A binder that approaches exposed β-strands faces a chemical problem: it must replace the water around backbone and side-chain polar groups while also fitting the nonpolar residues between them. The target here was an ATP synthase F1 complex delta/epsilon subunit N-terminal domain-containing protein from Candidatus Amesbacteria, and the binder was a nanobody. All structures and binding effects, however plausible, were computed rather than measured.

Target sequence: MAKLALQVEVRSRQGLMFEGELFALSSFNKTGPFDVLPTHTNFITMIKDKLTLRRQDGRTEEINVADGVMMVEGNKVKVFLGITKT

Starting nanobody: QVQLQESGGGLVQPGGSLRLSCAASGFTFSLYLMGWFRQAPGKEREFVAASQEGFTTKNYADSVKGRFTISTDNAKNTVYLQMNSLNSGDTAVYYCAAKRGYRLDGLTESSAEYWGQGTQVTVSS

Predicted starting complex, target first:
């Protein structure tokens, strides 16, 4: 059985920071920490603090997040960082 | 036009420390995987460390883990290499390198898109 995966893009005001397939994402919103797995759940949330990119091989990459928005549609995720100007 | 300019090399005694800097221009710094390679006399150039602004994950060669720390300063478009506990095996020309980092692939000599001119680090007894 093939494992489901997230198809993820992470963009900042300066451009595309990451594009690829991930096992999961983790971040923080106003209600606290949360995870995104390959599911058929749709939602949009503001994110903060940290975005953790969880690769299929178990390695993780972490991005500091001042502010951002995450849009989840099925197994596709788009993240936009730095949505407020500084 | 892309430029990478290293500085901070020099002569140091064993056990000493140096901090290398690489000022980058001509590309959007936060979108590039920045790193350091070194080449000792008579040897092939080898990977030392890599990092990208905005990411907290850092990559190091095994021979420098725990002694060297890579960091970035986006406001200055600069990547640093803090080298502690230096020994004679660290004597080399150190090169700054960069590649577009959007897939989080590693930085290798064959994948690097831009290189600096190098700065000499000499650890002498």
């Amino acid at each position: 059985m093939a494992k489901l995966a997230l198809q993820v893009e992470v963009r900042s005001r300066q451009g595309l920071m990451f594009e690829g397939e991930l096992f999961a994402l983790s971040s923080f919103n106003k209600t606290g920490p949360f995870d995104v797995l390959p599911t058929h759940t749709n939602f949009i949330t503001m994110i903060k603090d940290k975005l953790t990119l969880r690769r299929q091989d178990g390695r993780t990459e972490e991005i500091n997040v001042a502010d951002g928005v995450m849009m989840v549609e099925g197994n596709k995720v788009k993240v936009f960082l730095g949505i407020t100007k500084t | 036009q892309v430029q990478l300019q290293e500085s901070g090399g020099g002569l140091v005694q064993p056990g000493g420390s140096l901090r290398l800097s690489c000022a980058a221009s001509g590309f959007t710094f936060s979108l590039y995987l920045m790193g350091w390679f070194r080449q000792a006399p008579g040897k092939e150039r080898e990977f030392v460390a890599a990092s990208q602004e905005g990411f907290t994950t850092k990559n190091y060669a095994d021979s420098v883990k725990g002694r060297f720390t890579i960091s970035t300063d986006n406001a200055k478009n600069t990547v640093y290499l803090q080298m502690n506990s230096l020994n004679s095996g660290d004597t080399a020309v150190y090169y700054c390198a960069a590649k577009r980092g959007y897939r989080l692939d590693g930085l290798t000599e064959s994948s690097a898109e831009y290189w600096g001119q190098g700065t000499q680090v000499t650890v002498s007894s």

Numbering ran sequentially along each chain. Initially, the binder's CDR1 loop lay against target Gln14, Gly15 and Met17. CDR2 paired its backbone with target Glu62 and Asn64, while CDR3 paired with target Glu19 and covered Leu16 and Phe18. Each mutant was made from, and compared with, the incumbent, the best design so far. All edits were in the binder.

## Mutant 1

Ser30→Ala + Tyr102→Thr ranked better and became the incumbent. Ala30 gave up serine's hydrogen bond to target Gln14, while Thr102 preserved tyrosine's packing against target Leu16 and backbone pairing with Glu19. The aromatic ring thus appeared dispensable, although these contacts did not explain the gain.

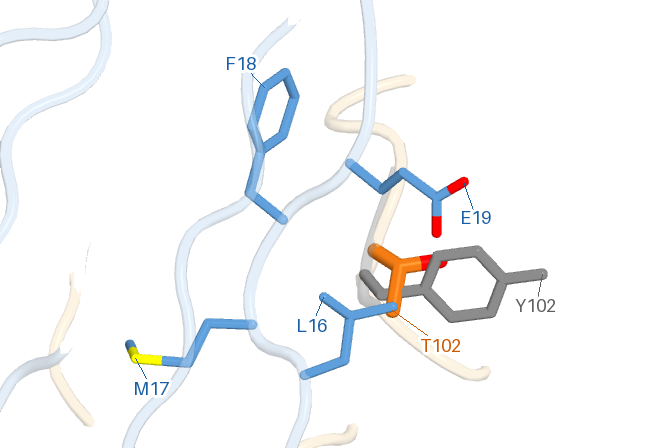
Tyr102→Thr is shown with the old side chain gray, the new one orange, and target Leu16, Met17, Phe18 and Glu19 blue. Each close-up shows one of several predicted models, with close polar atoms joined by dashes; the discussion ignores those that don't recur across predictions.

## Mutant 2

With Thr28→Asn + Thr102→Ile, predicted affinity was far lower. Asn28 only grazed target Gln14, where threonine had packed. Ile102 rested on target Phe18, abandoning Leu16 and the backbone bond to Glu19. Replacing a hydroxyl with hydrocarbon may have shifted the loop, but either edit could have contributed.

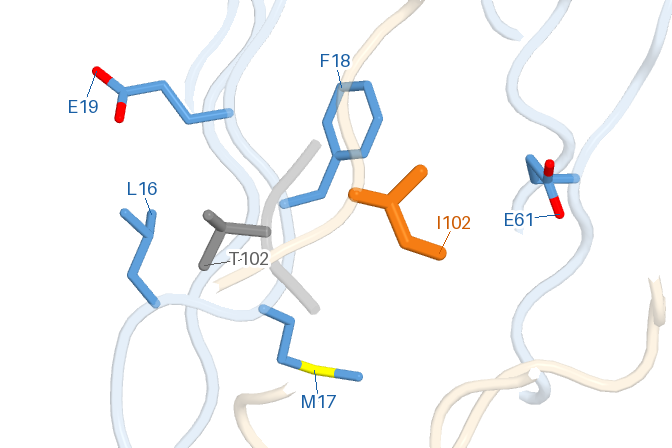
Thr102→Ile is shown near target Leu16, Phe18 and Glu19.

## Mutant 3

Computed binding went down with Thr57→Ser + Leu104→Ser. Both positions kept their hydrogen bonds, to target Glu61 and Arg55 respectively, but neither still packed against Glu61. Binder Arg100 also lost its bond to the target Leu16 backbone. The smaller serines probably buried less surface.

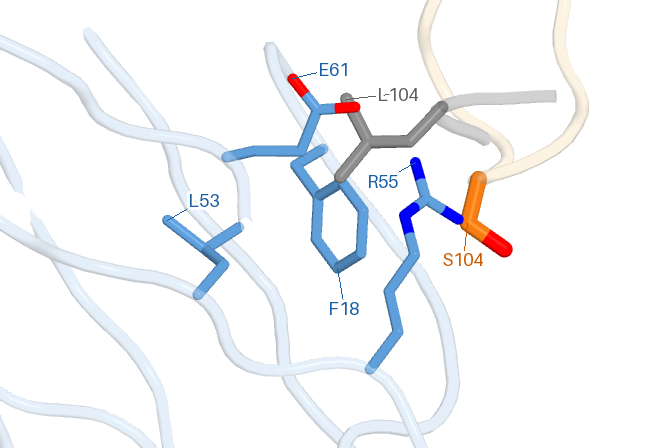
Leu104→Ser appears with target Phe18, Leu53, Arg55 and Glu61.

## Mutant 4

Ala30→Ser + Gly54→Val + Arg103→Lys ranked far worse, and no reliable complex was modelled. Binder Gly54 had paired with the backbone of target Asn64. A branched valine might have obstructed that close approach, though its effect was not isolated.

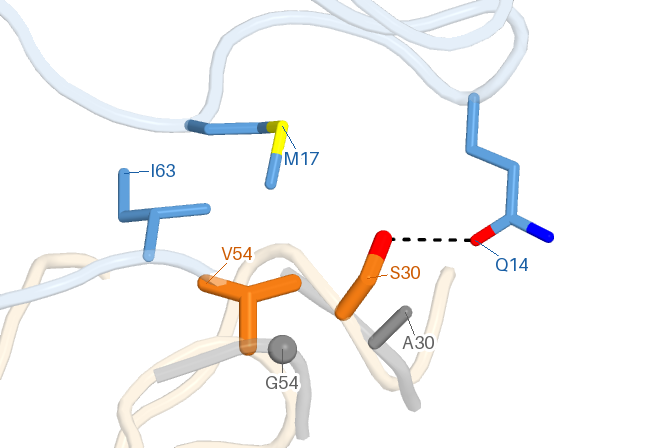
Gly54→Val and Ala30→Ser appear with target Gln14, Met17 and Ile63.

## Mutant 5

Gln52→Arg + Thr102→Phe was predicted to be deleterious. Unlike glutamine, Arg52 steadily reached the target, bonding to the Leu16 and Met17 backbones. Phe102 spread across target Leu16 through Glu19 but lost the backbone pairing.

Nearby, binder Leu104 exchanged its contacts for a backbone bond to target Glu61. Binder Asp105 gained a salt bridge to target Arg55, but binder Arg103 brought a like charge close to it. This CDR3 rearrangement may have outweighed the new bonds.

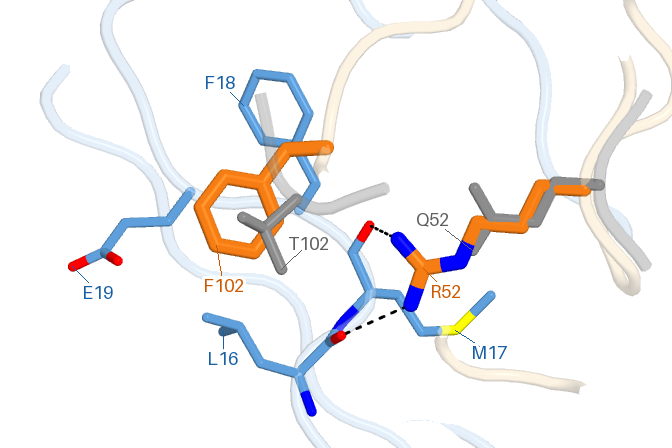
Thr102→Phe and Gln52→Arg are drawn beside target Leu16 through Glu19.

## Mutant 6

Thr28→Asp + Phe55→Leu sent computed binding sharply down, leaving the binder's placement uncertain. Thr28 had touched target Gln14, and Phe55 had covered target Met17 and Ile63. Leucine may have filled that nonpolar patch less well, or the added charge may have been unfavorable.

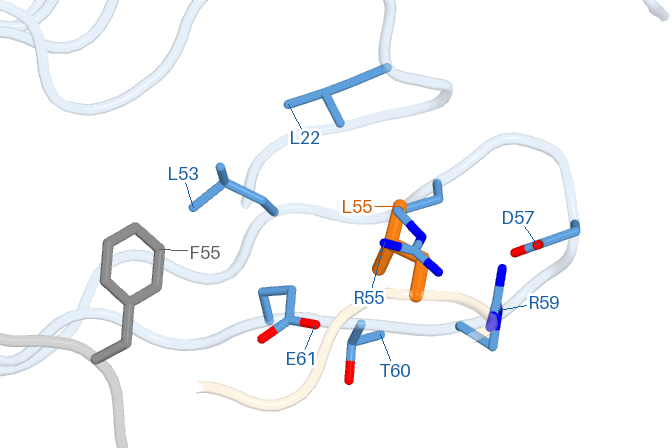
Phe55→Leu is overlaid on the incumbent's pose near target Leu53, Arg55 and Glu61.

## Mutant 7

Predicted affinity was much lower for Thr56→Tyr + Arg100→Trp, which yielded no dependable structure. Thr56 had hydrogen-bonded to target Glu62, and Arg100 to the target Leu16 backbone. A rigid indole plausibly could not reproduce arginine's flexible reach, although the tyrosine might also have mattered.

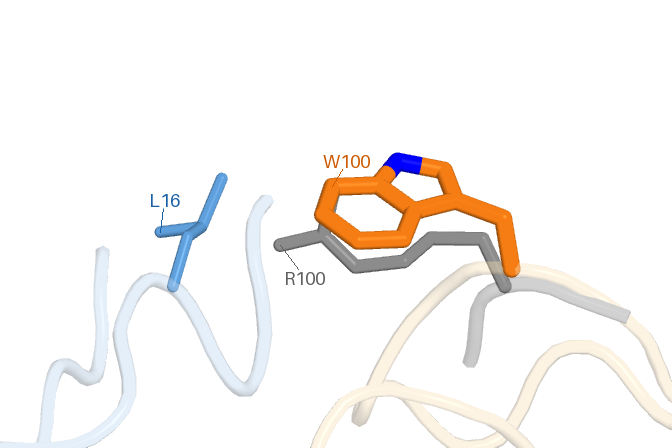
Arg100→Trp is superimposed on the incumbent's pose beside target Leu16.

## Mutant 8

Arg100→Tyr + Thr102→Lys was predicted to be strongly deleterious, with no convincing binding geometry. The replaced residues had bonded to the target backbone at Leu16 and Glu19, so changing both may have loosened CDR3 at two points along one strand.

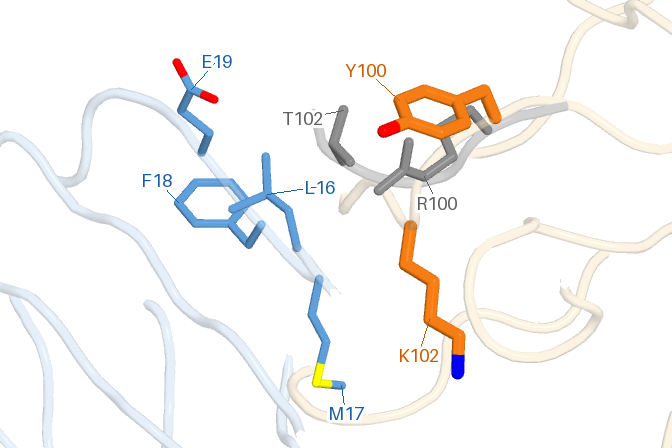
Arg100→Tyr and Thr102→Lys are overlaid on the incumbent's pose along target Leu16 through Glu19.

## Mutant 9

Thr56→Tyr + Arg103→Asn ranked worse. Tyr56 kept the backbone pairing with target Glu62 but lost threonine's other bonds to it, instead lying against target Lys50, Glu62 and Asn64 and bonding to Asn64. Position 103 remained marginal, and binder Thr102 slipped off target Leu16. Broader contact apparently did not repay these losses.

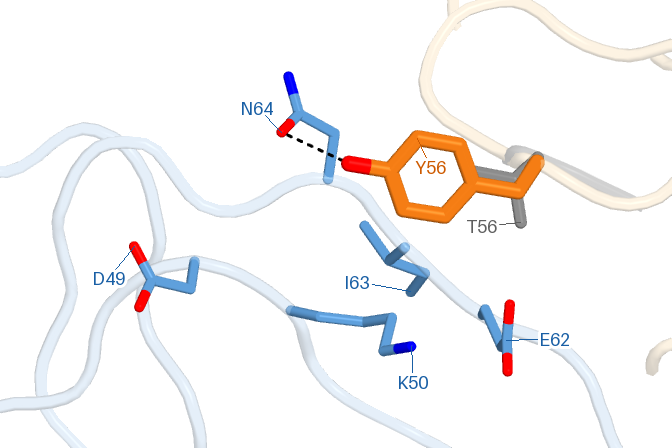
Thr56→Tyr is shown among target Lys50, Glu62 and Asn64.

## Mutant 10

For Phe55→Leu + Thr57→Ser + Gly101→Arg, computed binding fell steeply, and the complex was poorly defined. Two edits trimmed side chains that had packed against target Met17, Ile63 and Glu61. The third added bulk where glycine had skimmed Met17, so both lost packing and crowding were possible causes.

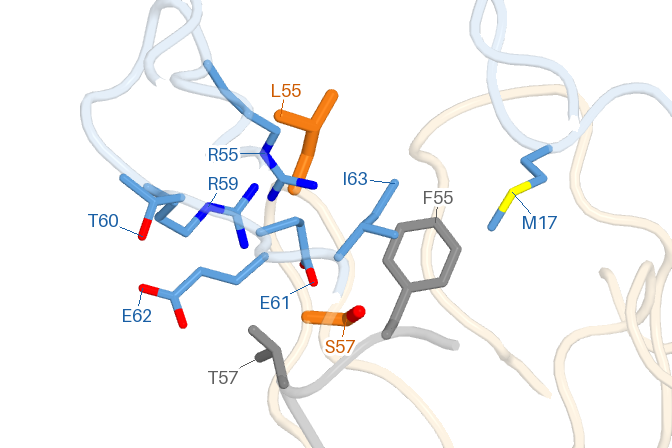
Phe55→Leu and Thr57→Ser are laid onto the incumbent's pose near target Met17, Glu61 and Ile63.

## Mutant 11

Phe55→Ala + Thr102→Ala ranked far worse and could not be placed reliably. Alanine's methyl group was probably too small to replace the packing of Phe55 against target Met17 and Ile63, or of Thr102 against target Leu16.

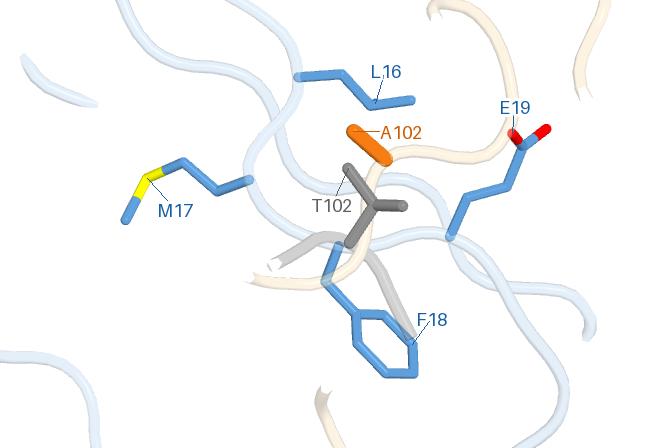
Thr102→Ala appears beside target Leu16 through Glu19.

## Mutant 12

Predicted affinity was higher with Gln52→Arg + Thr56→Lys + Arg103→Lys, and all three edits were carried forward. Arg52 lay against target Met17 and bonded to its backbone, where glutamine had made no lasting contact. Lys56 kept the backbone pairing with target Glu62 and replaced threonine's other bonds with packing and a salt bridge. Lys103 bonded to the backbone of target Glu19, a residue arginine had merely brushed. Binder Thr57 traded packing against target Glu61 for a backbone hydrogen bond.

Long, positive side chains seemed to suit these carbonyl and carboxylate groups, but no single edit could be credited. Arg52 and Lys103 had each appeared in a lower-ranked mutant, which suggested that the accompanying edits mattered.

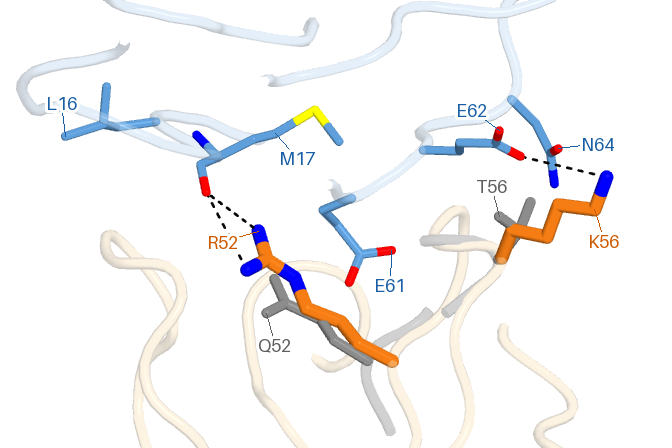
Thr56→Lys and Gln52→Arg are shown with target Met17, Glu61 and Glu62.

## Mutant 13

Thr102→Tyr + Leu104→Lys ranked far worse than the new incumbent and gave no trustworthy complex. Leu104 had nestled among target Phe18, Leu53, Arg55 and Glu61. Because the starting design had accommodated Tyr102, suspicion fell more on lysine, whose charge would have entered a partly nonpolar site beside an arginine.

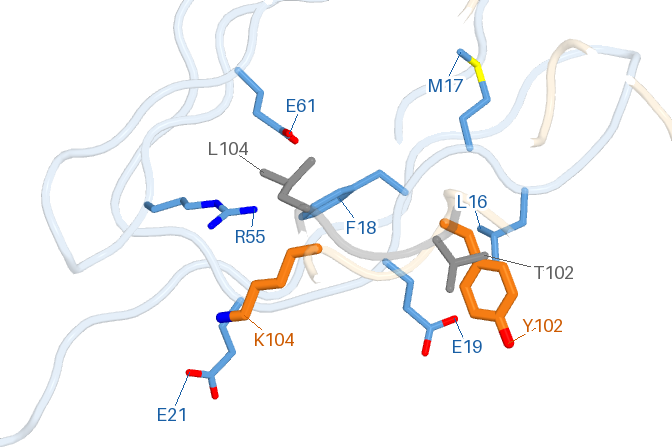
Leu104→Lys and Thr102→Tyr appear with target Leu16, Phe18, Arg55 and Glu61.

## Mutant 14

Leu31→Asn + Gly101→Asp lowered predicted affinity greatly. Asn31 replaced leucine's packing against target Gln14 and Gly15 with a bond to the Gln14 backbone, while Asp101 found no steady partner. Despite some new packing elsewhere, binder Thr28, Thr57 and Arg100 each lost a contact, suggesting a disturbance across the loops.

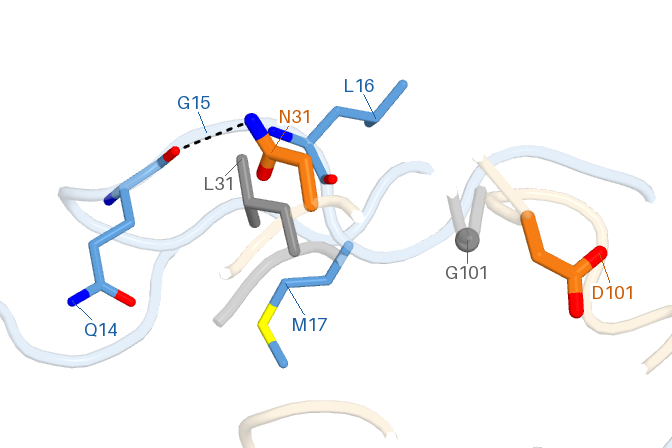
Leu31→Asn and Gly101→Asp are drawn beside target Gln14 through Met17.

## Mutant 15

Leu31→Ser + Thr102→Tyr + Leu104→Gln was predicted to be highly deleterious, and its orientation was unresolved. The leucines had covered target Gln14 and Gly15 and the patch around Phe18. Polar replacements probably gained less from burial there, though the tyrosine's share was unknown.

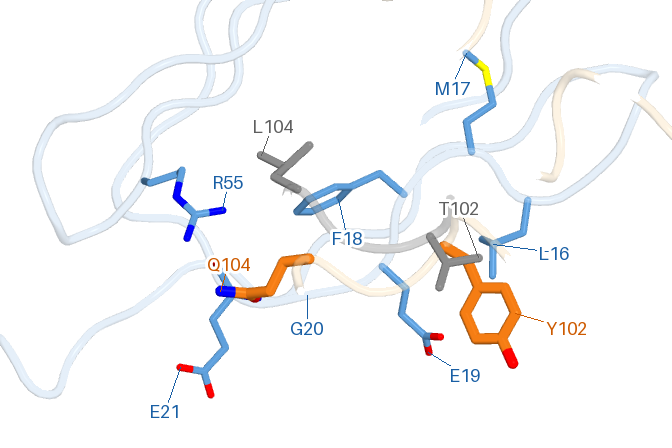
Leu104→Gln and Thr102→Tyr appear near target Leu16, Phe18, Glu19 and Arg55.

## Mutant 16

Computed binding dropped sharply with Leu31→Tyr + Gly101→Val, and no credible arrangement emerged. Leu31 had fitted against target Gln14 and Gly15, while Gly101 had just grazed target Leu16 and Met17. Enlarging both may have crowded this strand.

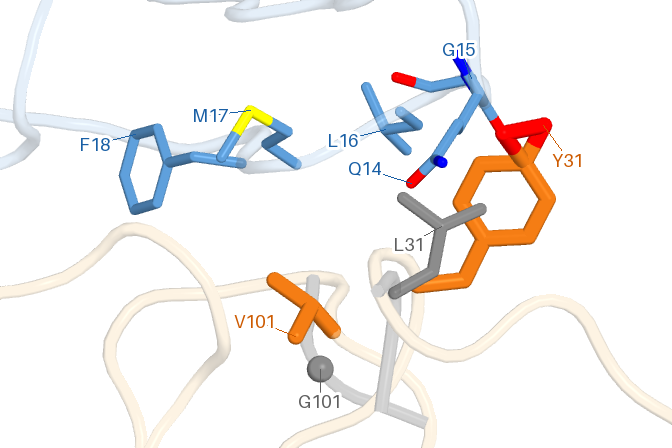
Leu31→Tyr and Gly101→Val are shown along target Gln14 through Phe18.

## Mutant 17

Thr28→Gly + Gly54→Tyr + Leu104→Tyr ranked much worse, without a dependable model of the complex. The edits removed a side chain contacting target Gln14 and introduced rings at the backbone pairing with target Asn64 and the patch around Phe18. Any of these could have spoiled the fit.

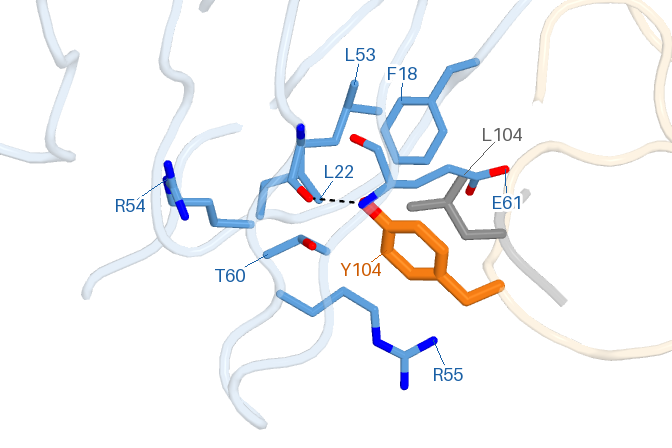
Leu104→Tyr is drawn among target Phe18, Leu53, Arg55 and Glu61.

## Mutant 18

Leu31→Val + Arg52→Tyr + Gly54→Asn had far lower predicted affinity, and its contacts could not be established. Possible causes included shorter reach toward target Gln14, loss of arginine's bond to target Met17, and reduced backbone freedom opposite target Asn64.

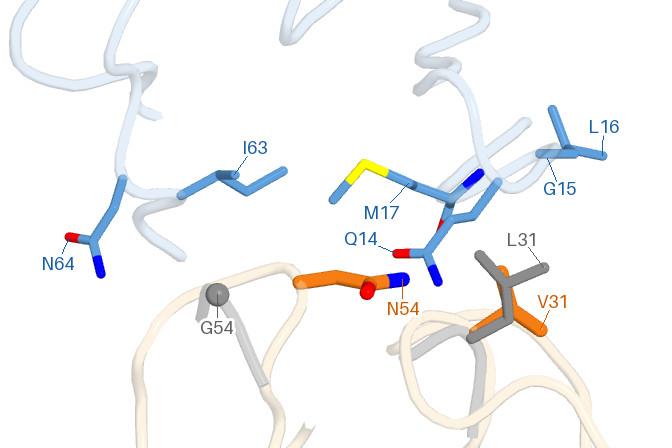
Gly54→Asn and Leu31→Val are overlaid on the incumbent's pose near target Gln14, Gly15 and Asn64.

## Mutant 19

Ser111→Asp + Glu113→Gln was predicted to be beneficial and was retained. Neither CDR3 position touched the target steadily before or after, so the contacts offered no explanation.

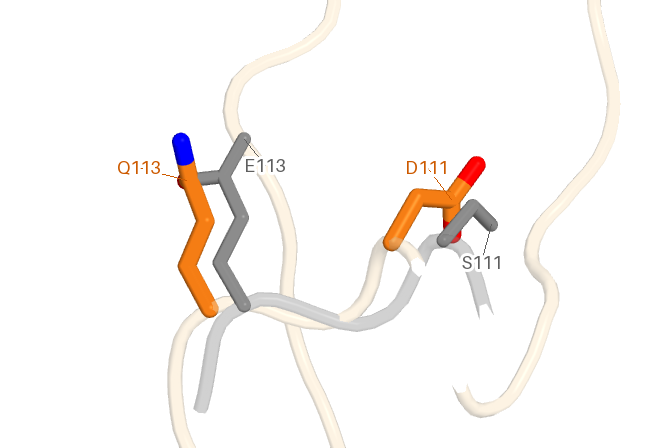
Ser111→Asp and Glu113→Gln are shown with no target residue near enough to draw.

## The resulting design

Mutant 19 was the best overall and ranked far better than the start, with a confidently predicted interface. It carried Ser30→Ala + Gln52→Arg + Thr56→Lys + Tyr102→Thr + Arg103→Lys + Ser111→Asp + Glu113→Gln.

Final nanobody: QVQLQESGGGLVQPGGSLRLSCAASGFTFALYLMGWFRQAPGKEREFVAASREGFKTKNYADSVKGRFTISTDNAKNTVYLQMNSLNSGDTAVYYCAAKRGTKLDGLTESDAQYWGQGTQVTVSS

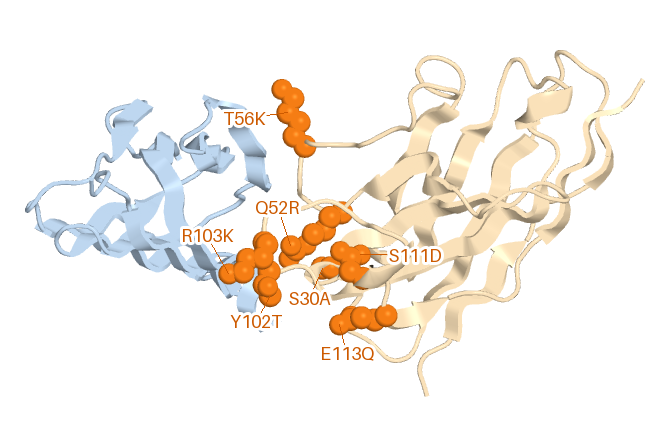
The final complex is shown with the target pale blue, the binder pale orange, and side chains that differ from the start as orange spheres.

The predictions favored a binder that paired with both target strands, through Gly54 and Lys56 opposite target Asn64 and Glu62, and Thr102 opposite target Glu19. Nonpolar side chains supported this pairing: Leu31 on target Gln14 and Gly15, Phe55 on target Met17 and Ile63, and Leu104 on target Phe18 and Leu53. Binder Thr28 and Thr57 supplied compact contacts with target Gln14 and Glu61. Long, positive donors were favored at binder positions 52, 100 and 103 for the target backbone, and at 56 for the Glu62 carboxylate.

Although edits were always tested in combination, the predictions argued against enlarging binder Gly54 or Gly101, shrinking Phe55, making Leu31 or Leu104 polar, replacing Arg100 with an aromatic residue, or trading the backbone pairing at position 102 for nonpolar contact.